The target is APOBEC-3G, an enzyme that edits DNA by converting cytosine to uracil, and the sequence here may cover just one of its domains. The binder is a nanobody, with three binding loops, CDR1 to CDR3, on a supporting framework.

Target sequence: MAAREIVCYEVEHMHNGTWVPLHQHRGFILNKASNNPGFPEGRHGELCLLDLISFWKLDLAQCYRVTCFISWSPCFSCAEKVAEFLQENPHVNLRIFAARIYDYQQGYKKGLRRLDRAGASISVMKYSEFRHCWDTFVDHRGHPFQPWEGLDEHSQDLSGRLQAVLQGN

Starting nanobody: QVQLVESGGGLVQPGGSLRLSCAASRSISDADFVGWYRQAPGKERESVASHFTDDPPEYADSVKGRFTISRDNAKNTVYLQMNSLKPEDTAVYYCTTASNDIFVESWGQGTQVTVSS

This is the structural model for those sequences.
Amino acid sequence: MAAREIVCYEVEHMHNGTWVPLHQHRGFILNKASNNPGFPEGRHGELCLLDLISFWKLDLAQCYRVTCFISWSPCFSCAEKVAEFLQENPHVNLRIFAARIYDYQQGYKKGLRRLDRAGASISVMKYSEFRHCWDTFVDHRGHPFQPWEGLDEHSQDLSGRLQAVLQGN
Amino acid sequence: QVQLVESGGGLVQPGGSLRLSCAASRSISDADFVGWYRQAPGKERESVASHFTDDPPEYADSVKGRFTISRDNAKNTVYLQMNSLKPEDTAVYYCTTASNDIFVESWGQGTQVTVSS
């Protein structure tokens, strides 16, 4: 798998009934390319994020919510590994916003359903998520977010397709 | 935003060939992804051919060996060579480009391909 994904992430922890940002655990990750000698198949950004979460050594007595914004929805093998991670790490709640659906691999629907059953929240990015990512993760040098033509229509189409997949269709 | 315009569609007999072109309004040399999708009436849109930079091109099983994606960065154009066309290939074909980040994705308006005797 090539370097086809960027992952932007944010972490919040539960404090007195409220989700509170952990600003030191905010950033972005590029995946590792398949032509890297140490990673002959590469490593997708969502798996790199799991590695990073493990390095943070989060307090198991606390609840955390990790929100990630990714270019493509997880492939089947990544979806299985993320689901296993969530089962082994009940202190971590995961929200996934994908800009695009990775739908040209057989089994992608099963992967998305596996993530859903593991408790991950899966959504397609809409205007508000794109604007948030622009404002938060991009060195925009004061330029406001400029949505492209067709963003809302495309997001609605993708959202409908994702909901159909999660409902068994 | 890059504007994409598809051309080269039309009516062709089974077994024939067509080459679709997708002209970009500005350079696509930095695009991390180029692809072709198609949608037949009453069907879901499906990926036909895709090419992520650094990977080999990928194709739907139904078109492997018959279709070839390519691009010419000097002409800012993406191509789909379609050989041995079948009636099942009848659809509107769309090209797309995207970058590695979440913000850069462009789609064309589509070109009709009809395979009929």
């Amino acid at each position: 798998m090539a370097a086809r994904e960027i992952v932007c992430y944010e972490v919040e922890h539960m404090h007195n009934g409220t989700w509170v940002p952990l600003h030191q655990h905010r950033g972005f990750i590029l995946n590792k390319a398949s032509n890297n000698p140490g990673f002959p198949e590469g490593r997708h950004g969502e798996l790199c994020l799991l590695d990073l979460i493990s390095f943070w050594k989060l307090d198991l007595a606390q609840c955390y919510r990790v929100t990630c914004f990714i270019s493509w929805s997880p492939c089947f093998s990544c979806a299985e590994k993320v689901a296993e991670f969530l089962q082994e790490n009940p202190h971590v709640n995961l929200r996934i916003f994908a800009a695009r659906i990775y739908d040209y691999q057989q089994g992608y629907k099963k992967g998305l359903r596996r993530l859903d059953r593991a408790g991950a929240s899966i959504s397609v990015m809409k205007y508000s998520e794109f604007r948030h990512c622009w404002d938060t993760f991009v060195d925009h040098r004061g330029h406001p977010f400029q949505p492209w033509e067709g963003l809302d229509e495309h997001s609605q189409d993708l959202s409908g397709r994702l909901q159909a997949v999660l409902q068994g269709n | 935003q890059v504007q994409l315009v598809e051309s080269g569609g039309g009516l062709v007999q089974p077994g024939g060939s067509l080459r679709l072109s997708c002209a970009a309004s500005r350079s696509i040399s930095d695009a991390d992804f180029v692809g072709w999708y198609r949608q037949a009436p009453g069907k879901e849109r499906e990926s036909v051919a895709s090419h992520f930079t650094d990977d080999p091109p990928e194709y739907a099983d139904s078109v492997k060996g018959r279709f070839t994606i390519s691009r010419d960065n000097a002409k800012n154009t993406v191509y789909l060579q379609m050989n041995s066309l079948k009636p099942e290939d009848t659809a509107v074909y769309y090209c797309t480009t995207a970058s590695n980040d979440i913000f850069v994705e462009s789609w064309g308006q589509g070109t009709q391909v009809t395979v009929s005797s």

The site combines loops, including target residues A99 to Q106, with a helical stretch around F130 to W134. Numbering runs sequentially along each chain, not by an antibody scheme. Every structure and outcome here comes from computer prediction, with no laboratory measurement behind it.

Each trial is compared with the parent sequence, the best design up to that point. The starting nanobody has no reliable modelled position on the target.

Trial 1. Does predicted binding survive E105Q intact? This replacement removes a negative charge from CDR3, with no starting contacts to go on.

Result: No, it weakens. The variant cannot be placed reliably either, so contacts offer no explanation. E105 stays.

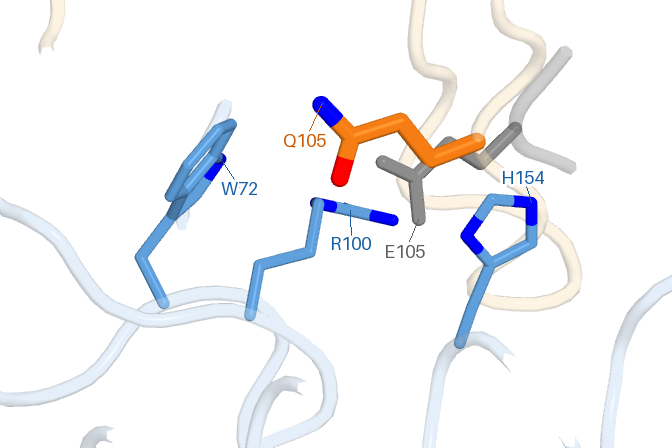
E105Q near target W72, R100 and H154, with the old side chain gray, the new one orange and target residues blue. Throughout, dashed lines are the polar contacts of just the one model drawn; some don't hold up in repeat predictions, and the text doesn't count them.

Trial 2. True or false: S50G would cost the binder some of its predicted binding. The partners of this CDR2 serine are unknown.

Result: False; it gains binding in the model. The nanobody now has a defined position, with G50 grazing target Y104. Removing the side chain may make room for that tyrosine. S50G joins the parent sequence.

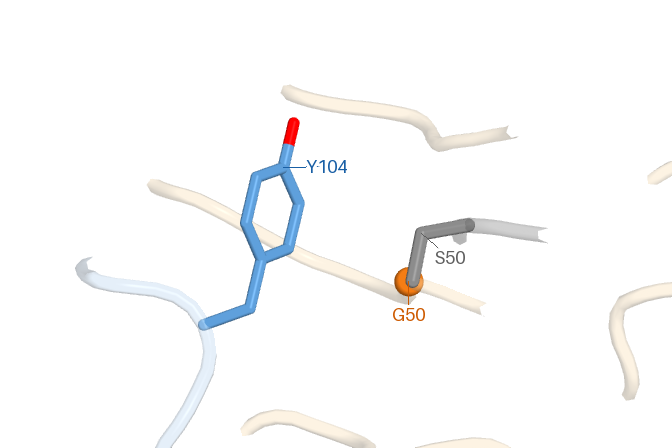
S50G beside target Y104.

Trial 3. Does F103S render the binder less effective in the model? This CDR3 phenylalanine nestles against target F130, C133, W134, V138 and F145.

Result: Yes, far less effective. The complex loses its defined arrangement. A small, polar serine probably cannot fill the greasy pocket that the ring occupies, and F103 is kept.

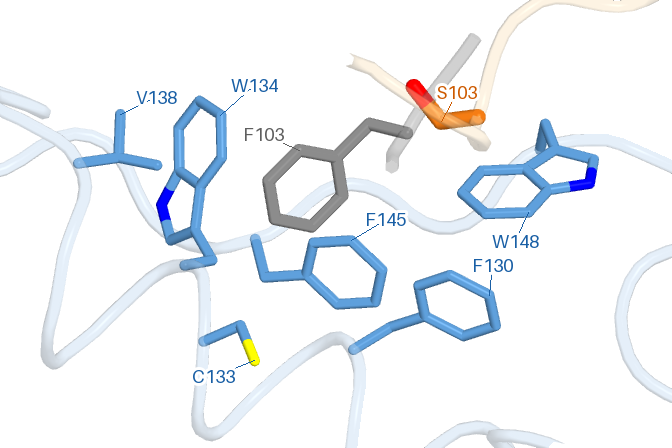
F103S laid onto the parent's pose, among target F130, C133, W134, V138, F145 and W148.

Trial 4. Does predicted binding survive I102N intact? Also in CDR3, I102 rests against target I70, S71, A99, M125 and C133.

Result: No, it weakens sharply, and the nanobody's position becomes uncertain. Asparagine is similar in size, but its amide likely gives up water without finding partners on this mostly nonpolar patch. I102 stays.

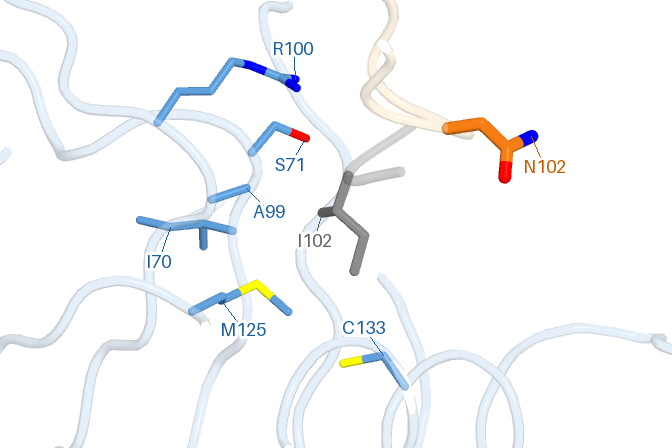
I102N laid onto the parent's pose, near target I70, S71, A99, R100, M125 and C133.

Trial 5. True or false: T53D + A98I would cost the binder some predicted binding. T53 in CDR2 has no lasting contact with the target, while A98 in CDR3 lies against target R100.

Result: True, much of the predicted binding is lost, along with any reliable placement. Isoleucine may crowd the arginine, but the added charge at binder position 53 could also be responsible. Both replacements are dropped.

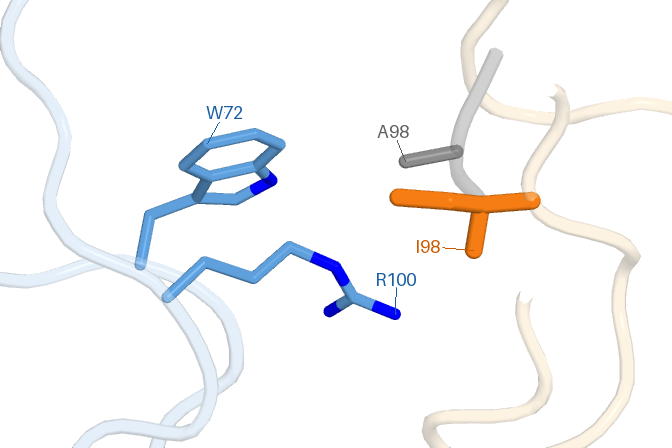
A98I beside target W72 and R100.

Trial 6. Does D55E render the binder less effective in the model? This CDR2 aspartate has no regular partner on the target.

Result: No; about equally effective. Glutamate keeps the charge and adds reach, yet it finds no steady partner either. The parent sequence is unchanged.

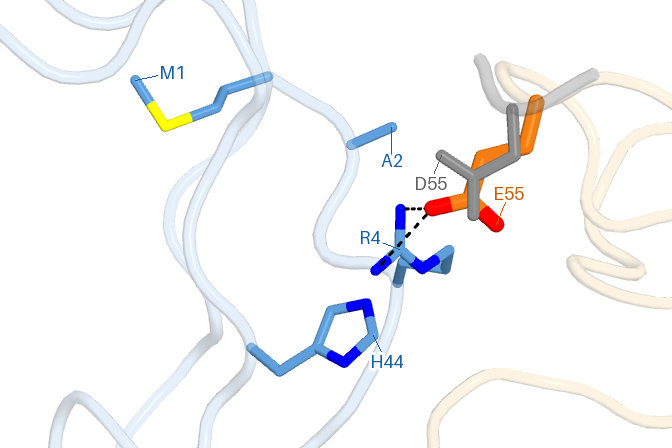
D55E with target M1, A2, R4 and H44.

Trial 7. Does predicted binding survive A98S + F103L intact? In CDR3, A98 touches target R100, and F103 fills the pocket around target F130 and W134.

Result: No, it weakens greatly, leaving no dependable model of the complex. Leucine is hydrophobic but lacks the broad, flat ring, which may matter in that pocket. The serine's share cannot be separated out, and neither replacement is kept.

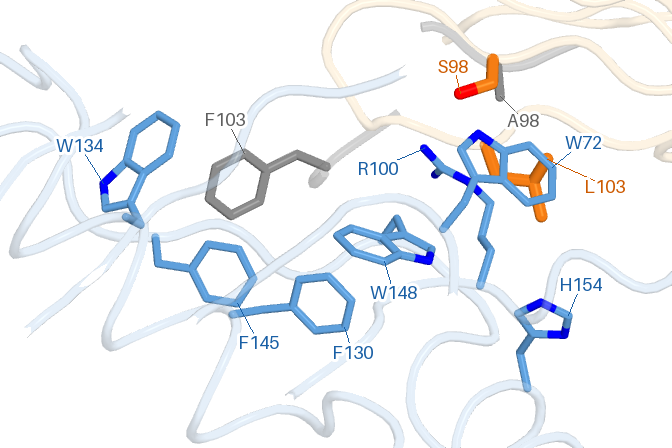
A98S + F103L laid onto the parent's pose, with target W72, R100, F130, W134, F145, W148 and H154.

Trial 8. True or false: N100Y would cost the binder some predicted binding. N100 in CDR3 touches target I6 and makes a backbone hydrogen bond with target S71.

Result: False; it gains predicted binding. Tyrosine keeps both contacts and also reaches target R4, N31 and W72, so the broader ring probably helps by covering more surface. Elsewhere, binder Y37 gains a hydrogen bond to target D103 and binder A98 meets target W72, while binder I102 leaves target I70. N100Y is carried forward.

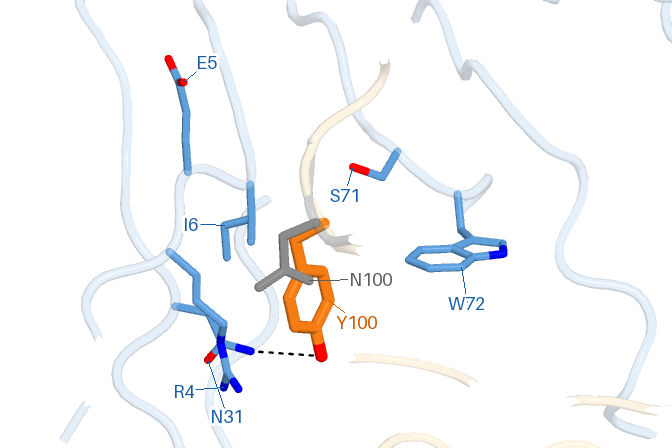
N100Y among target R4, E5, I6, N31, S71 and W72.

Trial 9. Does V104S render the binder less effective in the model? This CDR3 valine has a backbone hydrogen bond with target R100.

Result: Yes, less effective. The bond disappears, and serine only brushes the arginine. Branched valine favors an extended backbone, so it may hold the loop in shape for that bond. V104 stays.

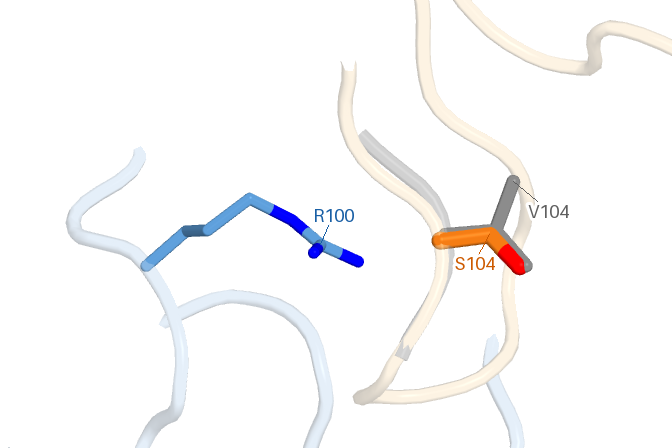
V104S beside target R100.

Trial 10. Does predicted binding survive E105Q intact in the current parent sequence? Here, binder E105 lies against target R100 and forms a salt bridge with it.

Result: No, it weakens drastically, and the nanobody has no settled position. Glutamine has nearly the same shape but no charge, which suggests that the charge matters and fits trial 1. E105 stays.

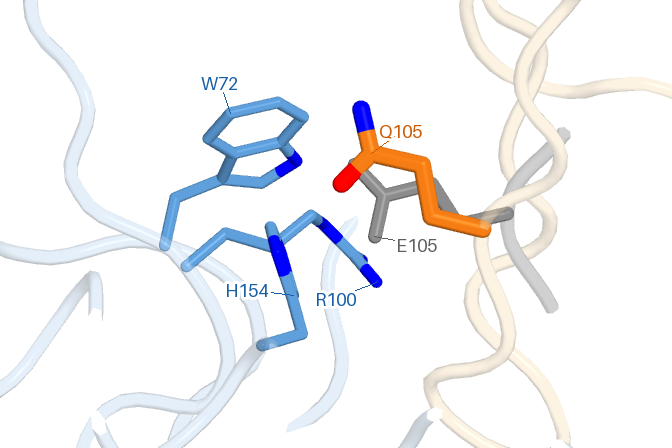
E105Q near target W72, R100 and H154.

Trial 11. True or false: G50V would cost the binder some predicted binding. G50 in CDR2 makes only glancing contact with target Y104.

Result: True, a great deal is lost in the model. Valine presses against the tyrosine and the nanobody shifts. Binder F33 and Y37 both lose hold of target Y104, and Y37 loses its hydrogen bond to target D103. Since glycine also beats serine, this spot seems to need empty space. G50 is kept.

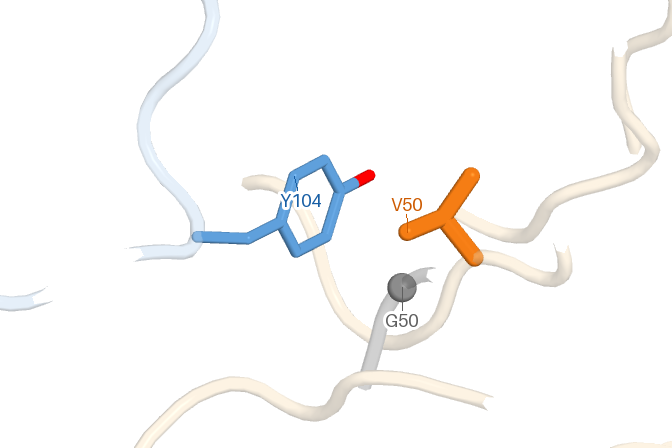
G50V beside target Y104.

Trial 12. Does F33Y render the binder less effective in the model? This CDR1 ring lies against target W72 and Y104.

Result: Yes, less effective. Tyrosine keeps the contact with target W72, reaches target R100 and hydrogen bonds to target Y104. However, the nanobody moves, and binder Y37 loses target D103 and Y104. Accommodating the hydroxyl apparently costs more than its bond returns, so F33 stays.

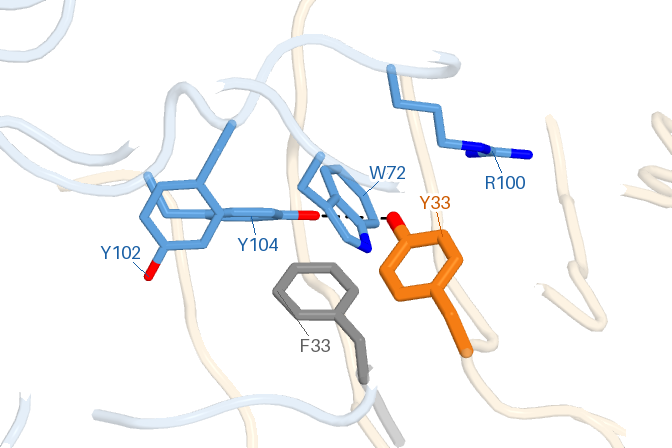
F33Y among target W72, R100, Y102 and Y104.

Trial 13. Does predicted binding survive D55E + T96D intact? D55 in CDR2 has no steady partner, and T96 in CDR3 just grazes target Y104.

Result: Yes, and it improves. Binder E55 forms a salt bridge with target R43, and binder D96 hydrogen bonds to target Y104. In the framework, R45 pairs with target D103 and Q1 meets target W148, while Y37 loses its contacts with target D103 and Y104.

The new polar pairings plausibly explain the gain. D55E alone made little difference in an earlier parent and T96D is never tested alone, so the credit belongs to the pair. Both are carried forward.

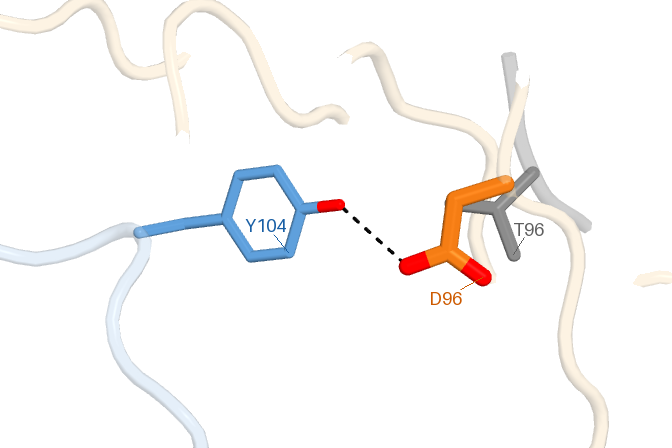
T96D beside target Y104.

Trial 14. True or false: Y100W would cost the binder some predicted binding. In this parent, binder Y100 touches target I6 and N31 and keeps its backbone hydrogen bond with target S71.

Result: True, predicted binding drops. Tryptophan contacts target R4 and I6 but loses N31 and the bond to S71. Its double ring may be too bulky to cover the surface while leaving the backbone in place. Y100 stays.

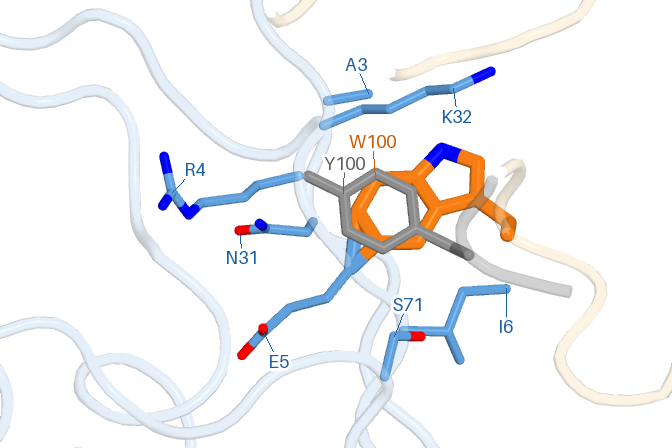
Y100W among target A3, R4, E5, I6, N31, K32 and S71.

Trial 15. Does F52Y render the binder less effective in the model? F52 in CDR2 sits against target R43, W72 and Y102.

Result: Yes, much less effective. Tyrosine still touches target W72 and Y102 and adds a hydrogen bond to W72, but it loses R43 as the nanobody shifts. Binder D61 also parts from target Q106, and binder I102 from target A99. As at binder position 33, a hydroxyl seems to disturb the wider fit. F52 is kept.

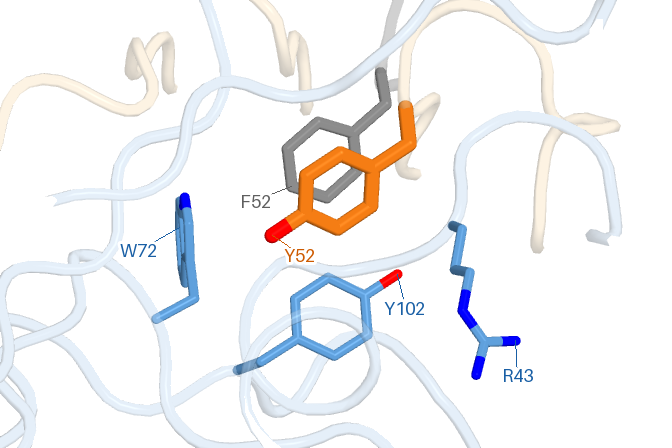
F52Y among target R43, W72 and Y102.

Trial 16. Does predicted binding survive G35S + F103V intact? G35 in CDR1 lightly touches target Y104, while binder F103 sits among target F130, C133, W134, V138, F145 and W148.

Result: No, it weakens severely, and no trustworthy placement remains. Valine may underfill the pocket, serine may crowd the tyrosine, or both. Neither replacement is kept.

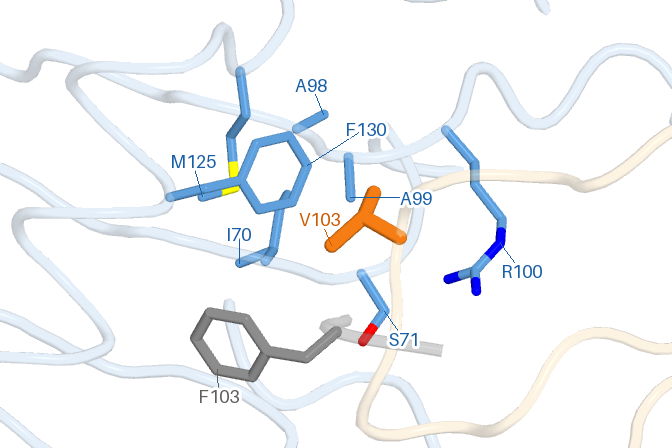
F103V laid onto the parent's pose, with target I70, S71, A98, A99, R100, M125 and F130.

The best design overall comes from trial 13 and carries S50G + D55E + T96D + N100Y. It is predicted to bind far better than the start, and its interface is modelled with confidence.

Final nanobody: QVQLVESGGGLVQPGGSLRLSCAASRSISDADFVGWYRQAPGKERESVAGHFTDEPPEYADSVKGRFTISRDNAKNTVYLQMNSLKPEDTAVYYCDTASYDIFVESWGQGTQVTVSS

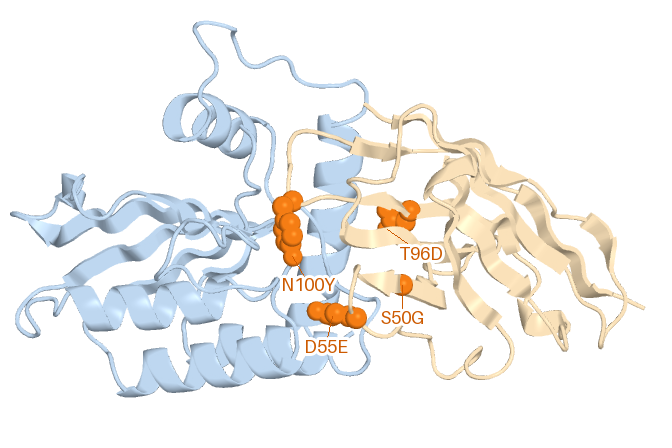
The final complex, with the target pale blue, the binder pale orange and the side chains that differ from the start as orange spheres.

So what does this target want? The predictions favor a hydrophobic anchor in CDR3, with binder I102 against target A99, M125 and C133, and binder F103 in the pocket around target F130, W134 and F145. Nearby, they prefer tyrosine at binder position 100 to asparagine or tryptophan, and valine at 104 to serine. They also favor glutamate at binder position 105, although its partner varies, from target R100 in an earlier parent to target W148 in the final model.

Around target W72, Y102 and Y104, the predictions favor phenylalanines at binder positions 33 and 52, with glycine at 50 to leave room. Acidic side chains at binder positions 55 and 96 are favored as a pair, facing target R43 and Y104. The changes to avoid, by these predictions, are polar replacements in the anchor, loss of the charge at binder position 105, bulk at 50, and hydroxyls on the rings at 33 and 52, even when they add a hydrogen bond.